# Tuning a nanobody against a peptidylprolyl isomerase

The target was a peptidylprolyl isomerase from Xanthomonadaceae: MIGATSAAELGEGNMTPVPNKVVPLNAVAKKLVALGKQDQLDRKKAMTPGFDDRKLVEADRRRESAFLKLTSGRLLGLSDVGADAVTAQFLIIQHSQNRALQAKMAQQMQVLAEKGEFPKDDYATFIDRQRVYDGKPQLYGTQANQAFELYPIEDEAGVDARRADMNLPPIVQVRAQLQRVKKAVAAGKGLGEI

The starting nanobody, numbered sequentially rather than by an antibody scheme, was: QVQLVESGGGLVQAGGSLRLSCAASGIILSDYNTGWYRQAPGKERELVAGIDGITKKLYYADSVKGRFTISRDNAKNTVYLQMNSLKPEDTAVYYCAANRPENIALLYWGQGTQVTVSS

Predicted starting complex, target first:
């Protein structure tokens, strides 16, 4: 957990704005955070009955374009923009429909995570989803299908060691959570029941 | 507004066939997990067939494998369930369902269509 009090004071209060062609990193961070907040608000709205999902898809495309403009396509790390902005970038990239962009960002996430500049649990979740898209077994057991079964896991005997390296709890906790959700759906629970 | 509208249910003799349709509006089905659940009297809903929104792989419950076929027509934004060799135990209300892959607990449901298989 990154403390907002100390890091925010160091990252924001002392920067002189540079209004011409270059946007300072603290200003980039603020804009990214705003995009991430809007991402979450839009997703909350999408949980309401009757929401037009095409509006969410279009908003995701606009946020992708804004991310690319603000960062010139370079993923910014924790020391550059702070935790909230790093989370915002992750959300925008995760929700992008642009598979090629996601593949490029996965490489940058890996480099940053190795340096402690990107959350390892977010990286693990992202890479598993990309591997599932590519038809490959997942590494960390973070993704499940519509039957509430984990997608195939590479070397499952070693998964908890890999999960621990990524700051993830043991996989048994994921399996327990999936069973609870499965039971709720079997009872007819879920949004959008007409 | 999201709507899932099922059609094609009815009364059929054992060994017969039915084709269910689910027309969707307000979402683009090809981006979603889509599928058919059924609920027999006194039983919980069960997923009988589905199309994975990420891998595009098909899922079938063991009780329907080889008899039911799920398909989707993306141009019509419609998912189908072809049900062959129907048995009395297939009698149920059949529900079309869809969810985004990143939120497997947030399902959109249709109102359901009754399938009754007489012996």
């Amino acid at each position: 957990m990154i403390g907002a009090t100390s890091a925010a004071e160091l990252g924001e209060g002392n920067m002189t704005p540079v209004p011409n062609k270059v946007v300072p990193l603290n200003a980039v961070a603020k804009k990214l955070v705003a995009l991430g907040k809007q991402d979450q608000l839009d997703r909350k709205k999408a949980m309401t009955p009757g929401f037009d999902d095409r509006k969410l898809v279009e908003a995701d495309r606009r946020r992708e374009s804004a991310f690319l403009k603000l960062t010139s396509g370079r993923l910014l790390g924790l020391s550059d923009v702070g935790a909230d902005a790093v989370t915002a970038q992750f959300l925008i990239i995760q929700h992008s429909q642009n598979r090629a962009l996601q593949a490029k960002m996965a490489q940058q996430m890996q480099v940053l995570a190795e340096k402690g500049e990107f959350p390892k649990d977010d990286y693990a979740t992202f890479i598993d989803r990309q591997r599932v898209y590519d038809g490959k077994p997942q590494l960390y057991g973070t993704q499940a299908n519509q039957a509430f079964e984990l997608y195939p896991i590479e070397d499952e005997a070693g998964v908890d060691a890999r999960r621990a390296d990524m700051n993830l709890p043991p996989i048994v906790q994921v399996r327990a959570q999936l069973q609870r959700v499965k039971k709720a759906v079997a009872a007819g629970k879920g949004l959008g029941e007409i | 507004q999201v709507q899932l509208v099922e059609s094609g249910g009815g009364l059929v003799q054992a060994g017969g066939s039915l084709r269910l349709s689910c027309a969707a509006s307000g979402i683009i089905l090809s981006d979603y997990n889509t599928g058919w659940y059924r609920q027999a009297p006194g039983k919980e809903r069960e997923l009988v067939a589905g199309i994975d929104g990420i891998t595009k792989k098909l899922y079938y419950a063991d009780s329907v494998k080889g008899r039911f076929t799920i398909s989707r027509d993306n141009a019509k934004n419609t998912v189908y369930l072809q049900m062959n060799s129907l048995k009395p135990e297939d009698t149920a209300v059949y529900y079309c369902a869809a969810n985004r892959p990143e939120n497997i607990a947030l399902l959109y449901w249709g109102q359901g269509t009754q399938v009754t298989v007489s012996s």

Every structure and outcome here came from computational prediction, not from measurement.

## 1. Arginine at position 32

The first candidate put arginine in place of Tyr32, a CDR1 residue that lay against the target's Asp53 and hydrogen-bonded to it. Predicted affinity fell sharply relative to the starting design. No reliable pose emerged. Arginine can pair with aspartate, but in this setting it apparently could not replace tyrosine's contribution.

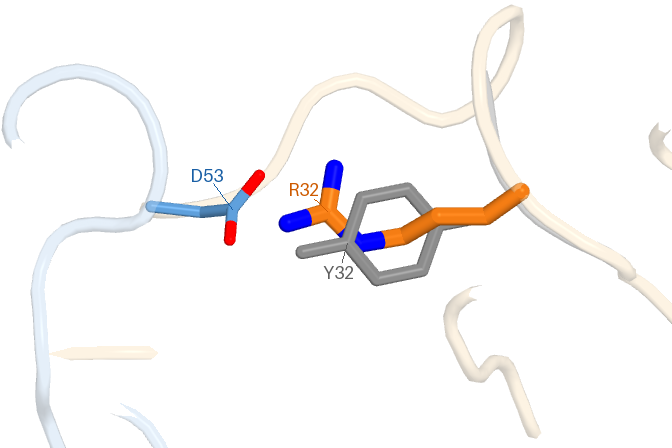
Arginine (new, orange) in place of Tyr32 (old, gray), overlaid on the earlier pose beside target Asp53 (blue). Only one of the repeated predictions is pictured each time, with dashes for its possible hydrogen bonds; the text counts only contacts that most of the models share.

## 2. Aspartate at position 50

Next came aspartate in place of Gly50, a CDR2 residue that grazed the target's Gln146. The consequence was weaker predicted binding. The aspartate pressed against Gln146 and the nanobody shifted. Its Tyr37 gained a hydrogen bond to that residue's backbone, while its Thr34, Ile51 and Asp52 lost their backbone bonds to the glutamine. Crowding was a plausible cause.

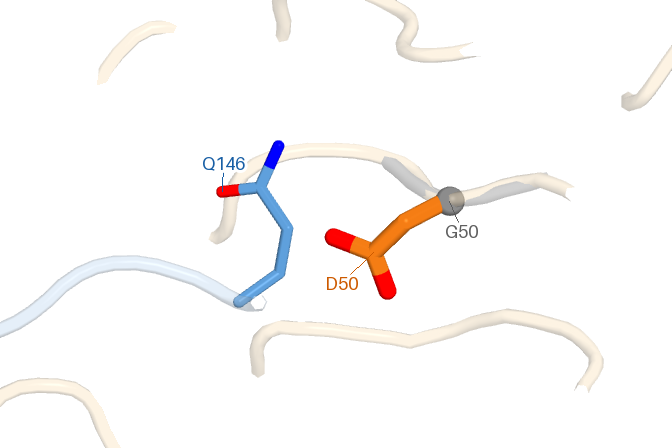
Aspartate in place of Gly50 beside target Gln146, with the old binder overlaid on the new pose.

## 3. Tyrosine at position 52

This candidate carried tyrosine in place of Asp52 in CDR2. The aspartate had rested against the target's Tyr151, hydrogen-bonding to it and, through its backbone, to Gln146. The variant was predicted to bind far worse. It could not be placed with confidence, perhaps because a bulky ring did not suit this small polar site.

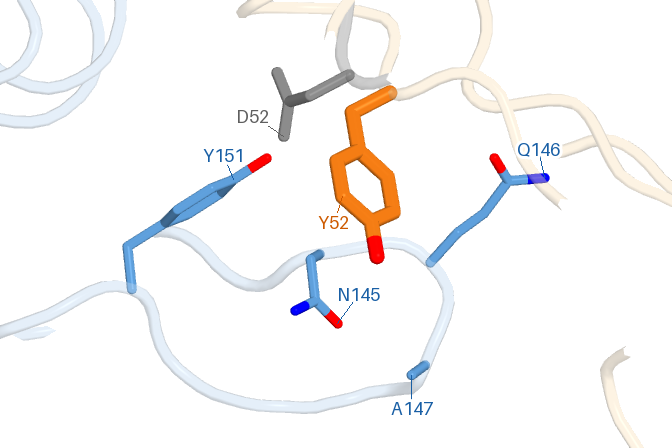
Tyrosine in place of Asp52, with target Asn145, Gln146, Ala147 and Tyr151.

## 4. Serine at position 50

Serine went in place of Gly50, the CDR2 residue brushing the target's Gln146. Modelled affinity fell. Serine leaned on Gln146 and the pose moved, giving the binder's Asn33 and Ile54 new contacts but breaking the backbone bonds from its Thr34 and Ile51 to the glutamine. Even a small side chain seemed to unseat the nanobody.

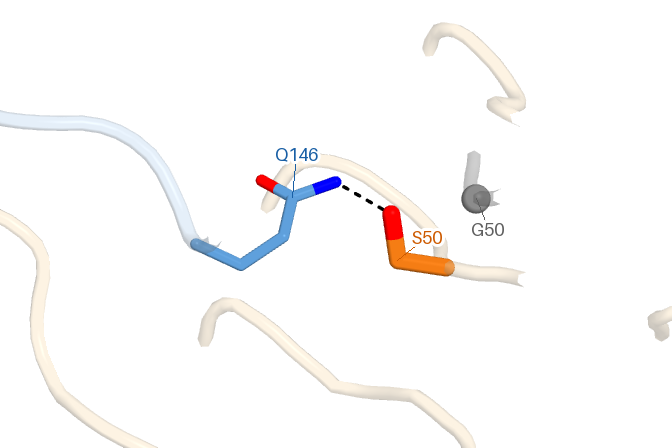
Serine in place of Gly50, beside target Gln146.

## 5. Valine at position 52

Here valine stood in place of Asp52, the CDR2 partner of the target's Tyr151 and Gln146. The result was much weaker predicted binding, with no dependable pose. Valine is compact but its side chain cannot hydrogen-bond, which suggested that polarity mattered here.

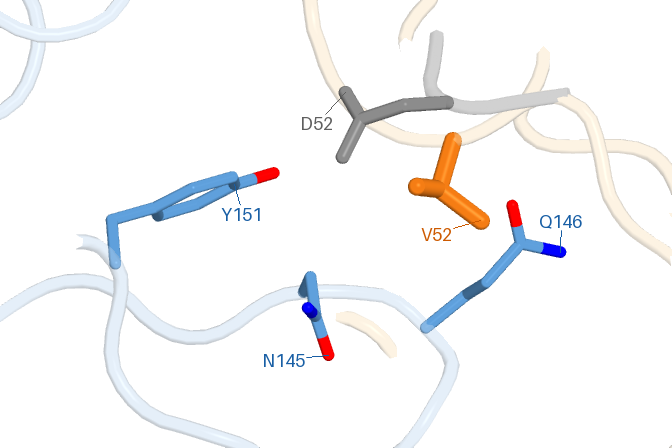
Valine in place of Asp52, overlaid on the earlier pose with target Asn145, Gln146 and Tyr151.

## 6. Valine at position 59

This substitution put valine in place of Tyr59, whose ring reached from CDR2 to the target's Ala147. The variant was expected to bind less well. Valine only skimmed the target's Gln146 and was probably too short to cover Ala147.

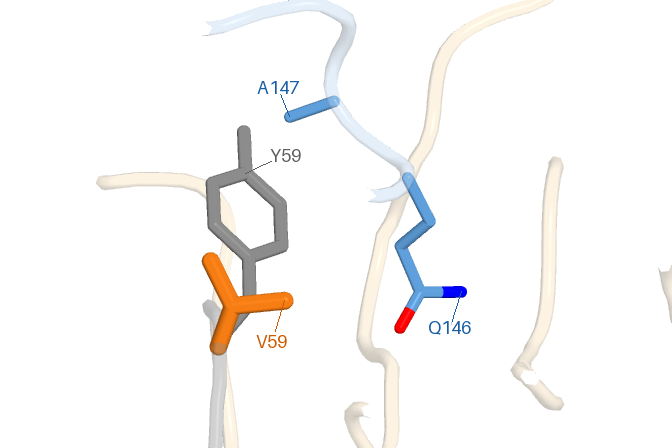
Valine in place of Tyr59, with target Gln146 and Ala147.

## 7. Positions 50, 106 and 108

Asparagine went in place of Gly50, beside the target's Gln146, along with phenylalanine in place of Leu106 and serine in place of Tyr108 in CDR3. The leucine had contacted the target's Met47 and Leu191, and the tyrosine had hydrogen-bonded to its Ala46 backbone.

Predicted affinity dropped steeply, and the pose was uncertain. Crowding at position 50 may have contributed, but the three effects could not be separated.

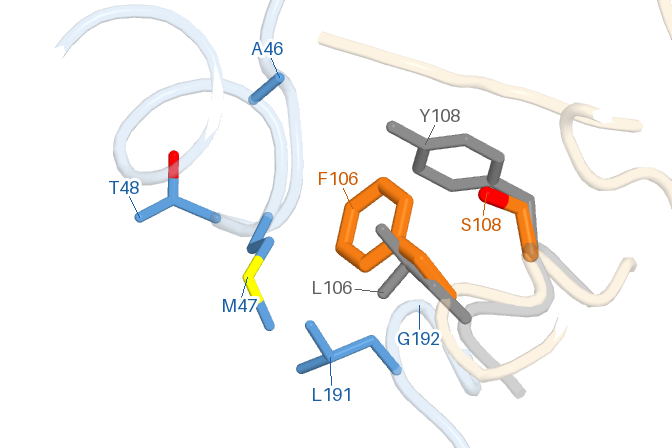
Phenylalanine and serine in place of Leu106 and Tyr108, overlaid on the earlier pose near target Ala46, Met47 and Leu191.

## 8. Leucine at position 52

Leucine was tried in place of Asp52, which hydrogen-bonded to the target's Tyr151 and Gln146. The consequence was greatly weakened binding in the prediction, again without a trustworthy pose. Aromatic, branched and longer aliphatic side chains had now fared alike, pointing to a need for aspartate's short, charged group.

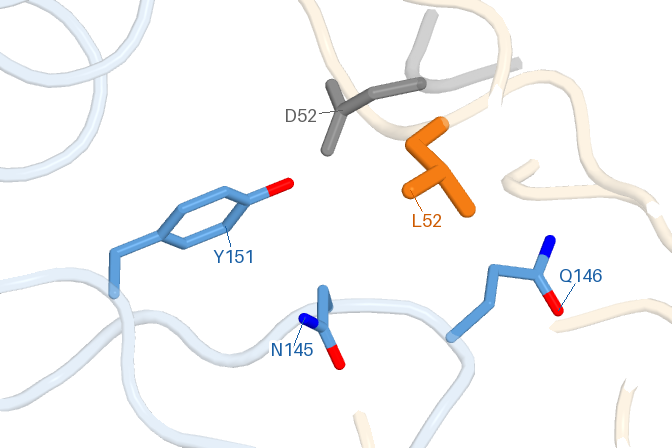
Leucine in place of Asp52, with target Asn145, Gln146 and Tyr151.

## 9. Positions 51, 101 and 105

This candidate combined alanine in place of Ile51 in CDR2 with tyrosines in place of Pro101 and Ala105 in CDR3. The isoleucine's backbone had bonded to the target's Gln146, the proline had grazed its Arg129, and the alanine its Val181, Gly190 and Leu191.

The variant was predicted to bind much worse. No clear pose formed. Two large rings may have overfilled the CDR3 interface, though no substitution was tested alone.

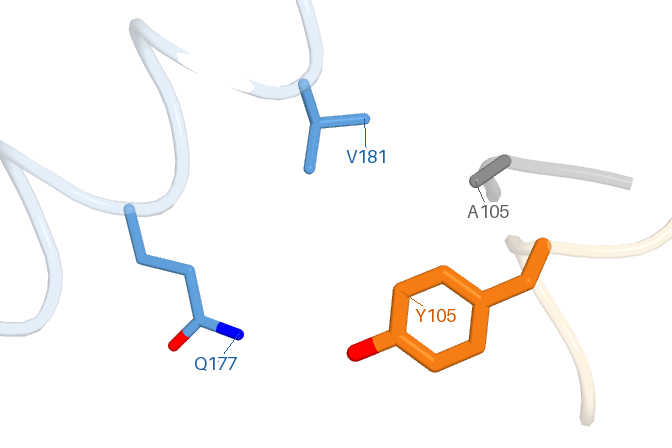
Tyrosine in place of Ala105, overlaid on the earlier pose with target Gln177 and Val181.

## 10. Tyrosine at position 27

Tyrosine went in place of Ile27, a CDR1 residue in faint contact with the target's Asp53. Predicted affinity rose, and this candidate became the current lead.

Tyr27 formed backbone-to-backbone hydrogen bonds with the target's Phe51 and Asp53 and nestled against its Asp52 and Arg54. The binder's Leu29 also reached target Asp53 and Val57, although its Tyr59 left target Ala147. The ring probably helped seat CDR1 close enough for the two backbones to pair.

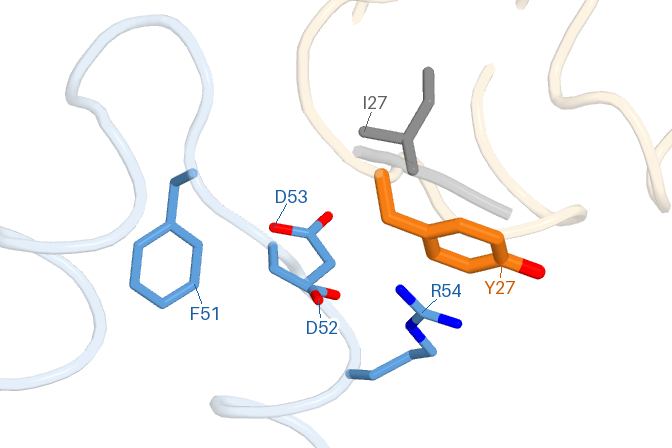
Tyrosine in place of Ile27, with target Phe51, Asp52, Asp53 and Arg54.

## 11. Positions 59, 100 and 106

The current lead received glutamate in place of Tyr59, glutamine in place of Arg100 and isoleucine in place of Leu106. Tyr59 now had no consistent partner, and Leu106 only brushed the target's Met47, Leu191 and Gly192, but Arg100 made a salt bridge from CDR3 to target Asp53.

The result was weaker modelled binding. Glu59 hydrogen-bonded to target Gln146 and Ile106 grazed target Leu191, while Gln100 held nothing steadily. The pose shifted, and Tyr27 lost its backbone pairing. The missing salt bridge was a plausible but unisolated cause.

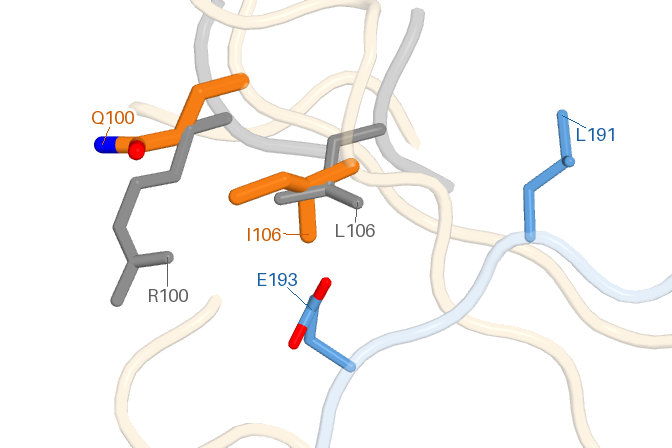
Glutamine and isoleucine in place of Arg100 and Leu106 near target Leu191 and Glu193, with the old binder overlaid on the new pose.

## 12. Proline at position 105

Proline went in place of Ala105, which in the current lead sat against the target's Val181. This variant was expected to bind far worse. Proline merely skimmed target Ile194, and the binder's Tyr27 and Leu29 lost contacts too. Its rigid ring may have bent CDR3, with effects reaching CDR1.

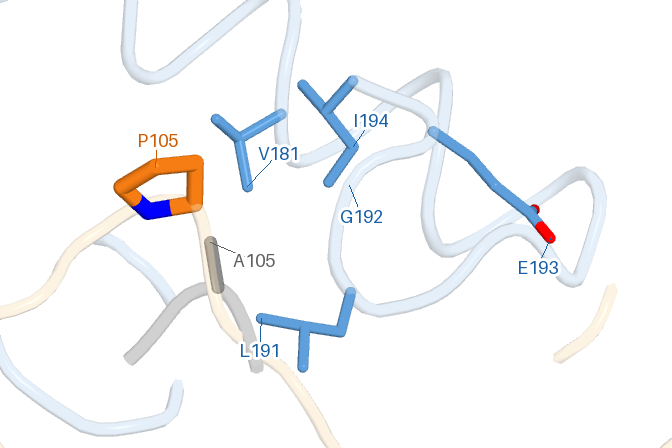
Proline in place of Ala105, with target Val181 and Leu191 through Ile194.

## 13. Positions 31, 32 and 106

This candidate had leucine in place of Asp31 and arginine in place of Tyr32 in CDR1, plus glycine in place of Leu106. The aspartate had hydrogen-bonded to the target's Tyr133 and the tyrosine to its Asp53, while the old leucine lightly touched its Met47, Leu191 and Gly192.

Computed affinity rose, and all three substitutions entered the current lead. Arg32 formed a salt bridge with target Asp53, whereas Leu31 and Gly106 made only glancing contacts. The binder's Gly26 and Ile28 took over backbone bonding to Asp53 from Tyr27.

The same arginine had fared badly in the starting design, so its effect apparently depended on Tyr27 or the accompanying substitutions. None of the three could take sole credit.

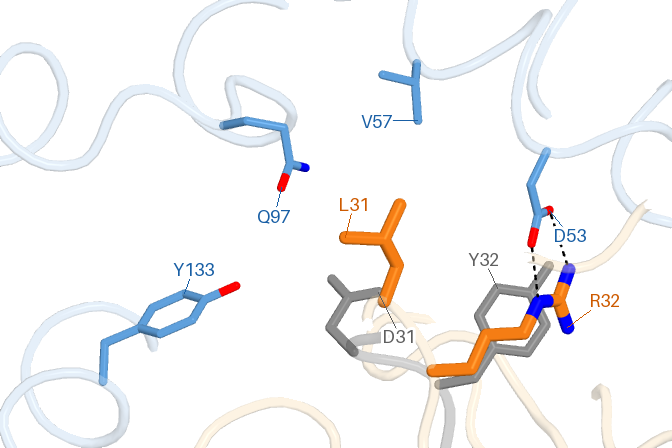
Arginine and leucine in place of Tyr32 and Asp31, with target Asp53, Val57, Gln97 and Tyr133.

## 14. Positions 55, 102 and 104

Tyrosine went in place of Thr55 in CDR2, with glutamine in place of Glu102 and histidine in place of Ile104 in CDR3. The threonine had grazed the target's Val132 and Tyr151, the glutamate had salt-bridged to its Arg43, and the isoleucine had rested on its Ala144 and Phe148.

The consequence was much weaker predicted binding. Tyr55 spread across target Arg129, Val132, Tyr133 and Tyr151, and His104 met target Phe148 and Leu191, but the salt bridge vanished and the pose moved. The added contacts probably could not offset that disruption.

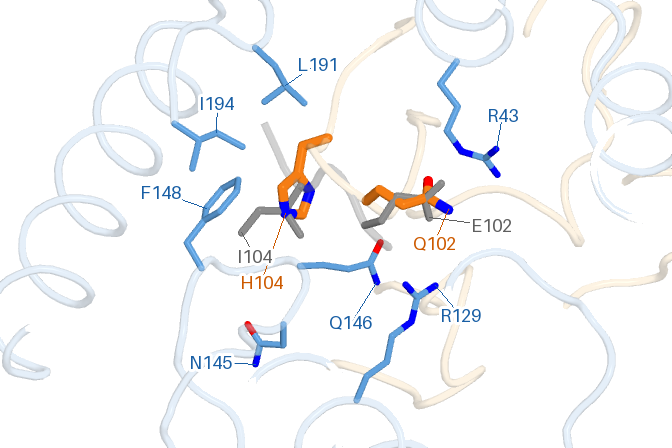
Histidine and glutamine in place of Ile104 and Glu102, with target Arg43, Arg129, Phe148 and Leu191.

## 15. Positions 27, 32 and 106

Next came isoleucine in place of Tyr27, serine in place of Arg32 and lysine in place of Gly106. Arg32 had paired with the target's Asp53, while Tyr27 lightly touched residues including target Pro49 and Phe51, and Gly106 brushed target Leu191.

The variant was predicted to bind far less well. Ser32 found no lasting partner, the other two made only faint contacts, and the binder's Gly26 lost its backbone bond. A loosened hold on target Asp53 was a likely explanation.

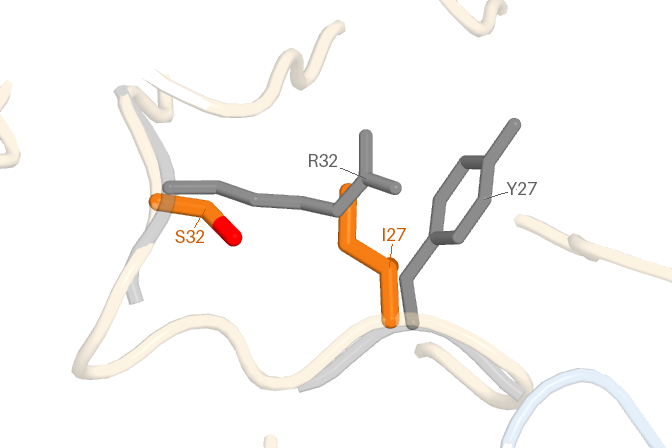
Isoleucine and serine in place of Tyr27 and Arg32, with the old binder overlaid on the new pose and no target residue drawn.

## 16. Positions 27, 28 and 106

Isoleucine in place of Tyr27 was combined with leucine in place of Ile28 and valine in place of Gly106. Tyr27 and Gly106 had made light contacts, while Ile28 lay against the target's Asp53 and Arg54, its backbone bonded to the aspartate.

Predicted affinity plunged, leaving no credible pose. Altering adjacent CDR1 residues may have disturbed backbone pairing, though the valine could also have contributed.

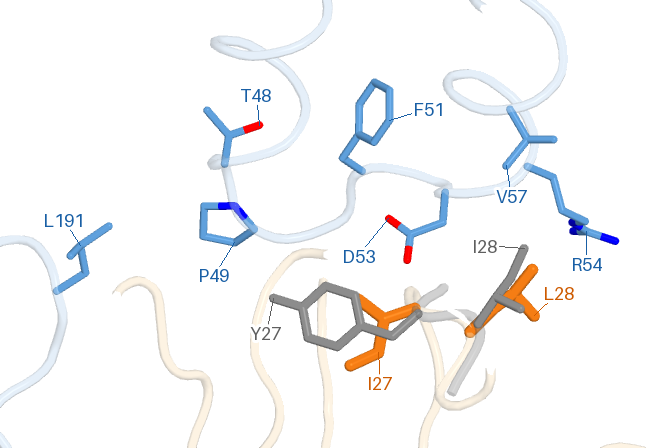
Leucine and isoleucine in place of Ile28 and Tyr27, with target Pro49, Phe51, Asp53 and Arg54.

## 17. Glutamate at position 101

This substitution put glutamate in place of Pro101, which just reached the target's Arg129. The result was severely weakened binding in the model, and the pose was unresolved. So slight a contact did not explain the loss, but proline may have been holding CDR3 in shape.

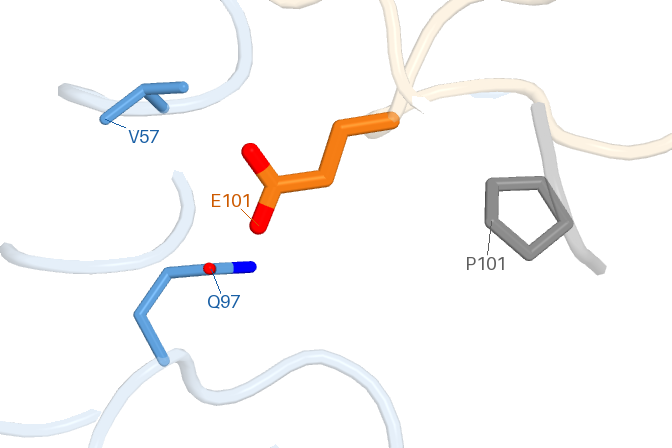
Glutamate in place of Pro101, overlaid on the earlier pose with target Val57 and Gln97.

## 18. Asparagine at position 35

Asparagine went in place of Gly35, a CDR1 residue that grazed the target's Gln146. The variant was predicted to bind better and became the current lead.

Asn35 settled against Gln146, and the binder's Trp109 gained a hydrogen bond to the backbone of target Gly188. The backbone bonds from the binder's Thr34, Ile51 and Asp52 to the glutamine disappeared, so they were evidently dispensable here. The new contacts may have more than compensated.

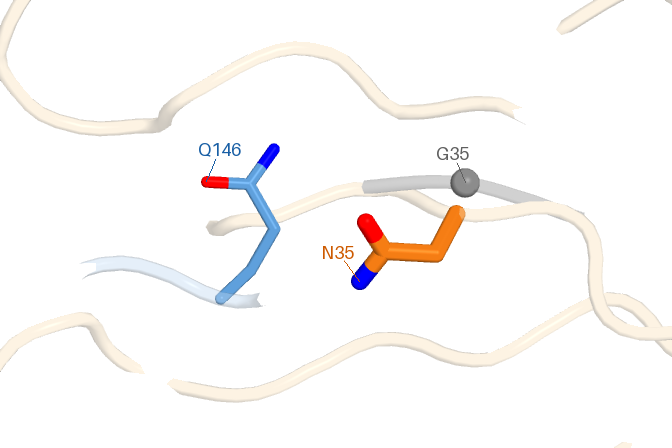
Asparagine in place of Gly35, beside target Gln146.

## The resulting design

Candidate 18 was the best overall, with far stronger predicted binding than the start. It carried Tyr27, Leu31, Arg32, Asn35 and Gly106.

Its sequence was: QVQLVESGGGLVQAGGSLRLSCAASGYILSLRNTNWYRQAPGKERELVAGIDGITKKLYYADSVKGRFTISRDNAKNTVYLQMNSLKPEDTAVYYCAANRPENIAGLYWGQGTQVTVSS

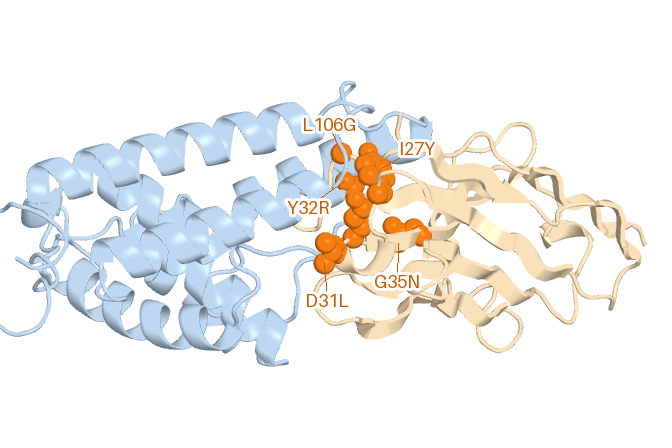
The final complex, with the target pale blue, the binder pale orange and side chains that differ from the start as orange spheres.

## What this target wants

The predictions favored a binder that surrounded the target's Asp53, with salt bridges from Arg32 and Arg100 and backbone hydrogen bonds from CDR1. Tyrosine at binder position 27 helped on its own, whereas Arg32 appeared in an improvement only alongside other substitutions.

Around the target's Gln146, they favored asparagine at binder position 35, glycine at 50 and tyrosine over valine at 59, with the short, polar Asp52 facing target Tyr151. Hydrophobic contacts completed the interface: the binder's Ile54 met target Val132 and Tyr133, its Ile104 met Phe148, its small Ala105 met Val181, and its Tyr37, Leu107 and Trp109 gathered around Val185.

The predictions argued against adding a side chain at binder position 50, putting a hydrophobic or aromatic one at 52, removing Pro101 or introducing proline at 105. Extra contacts alone were a poor guide, since every candidate that gained them while shifting the pose was predicted to bind worse.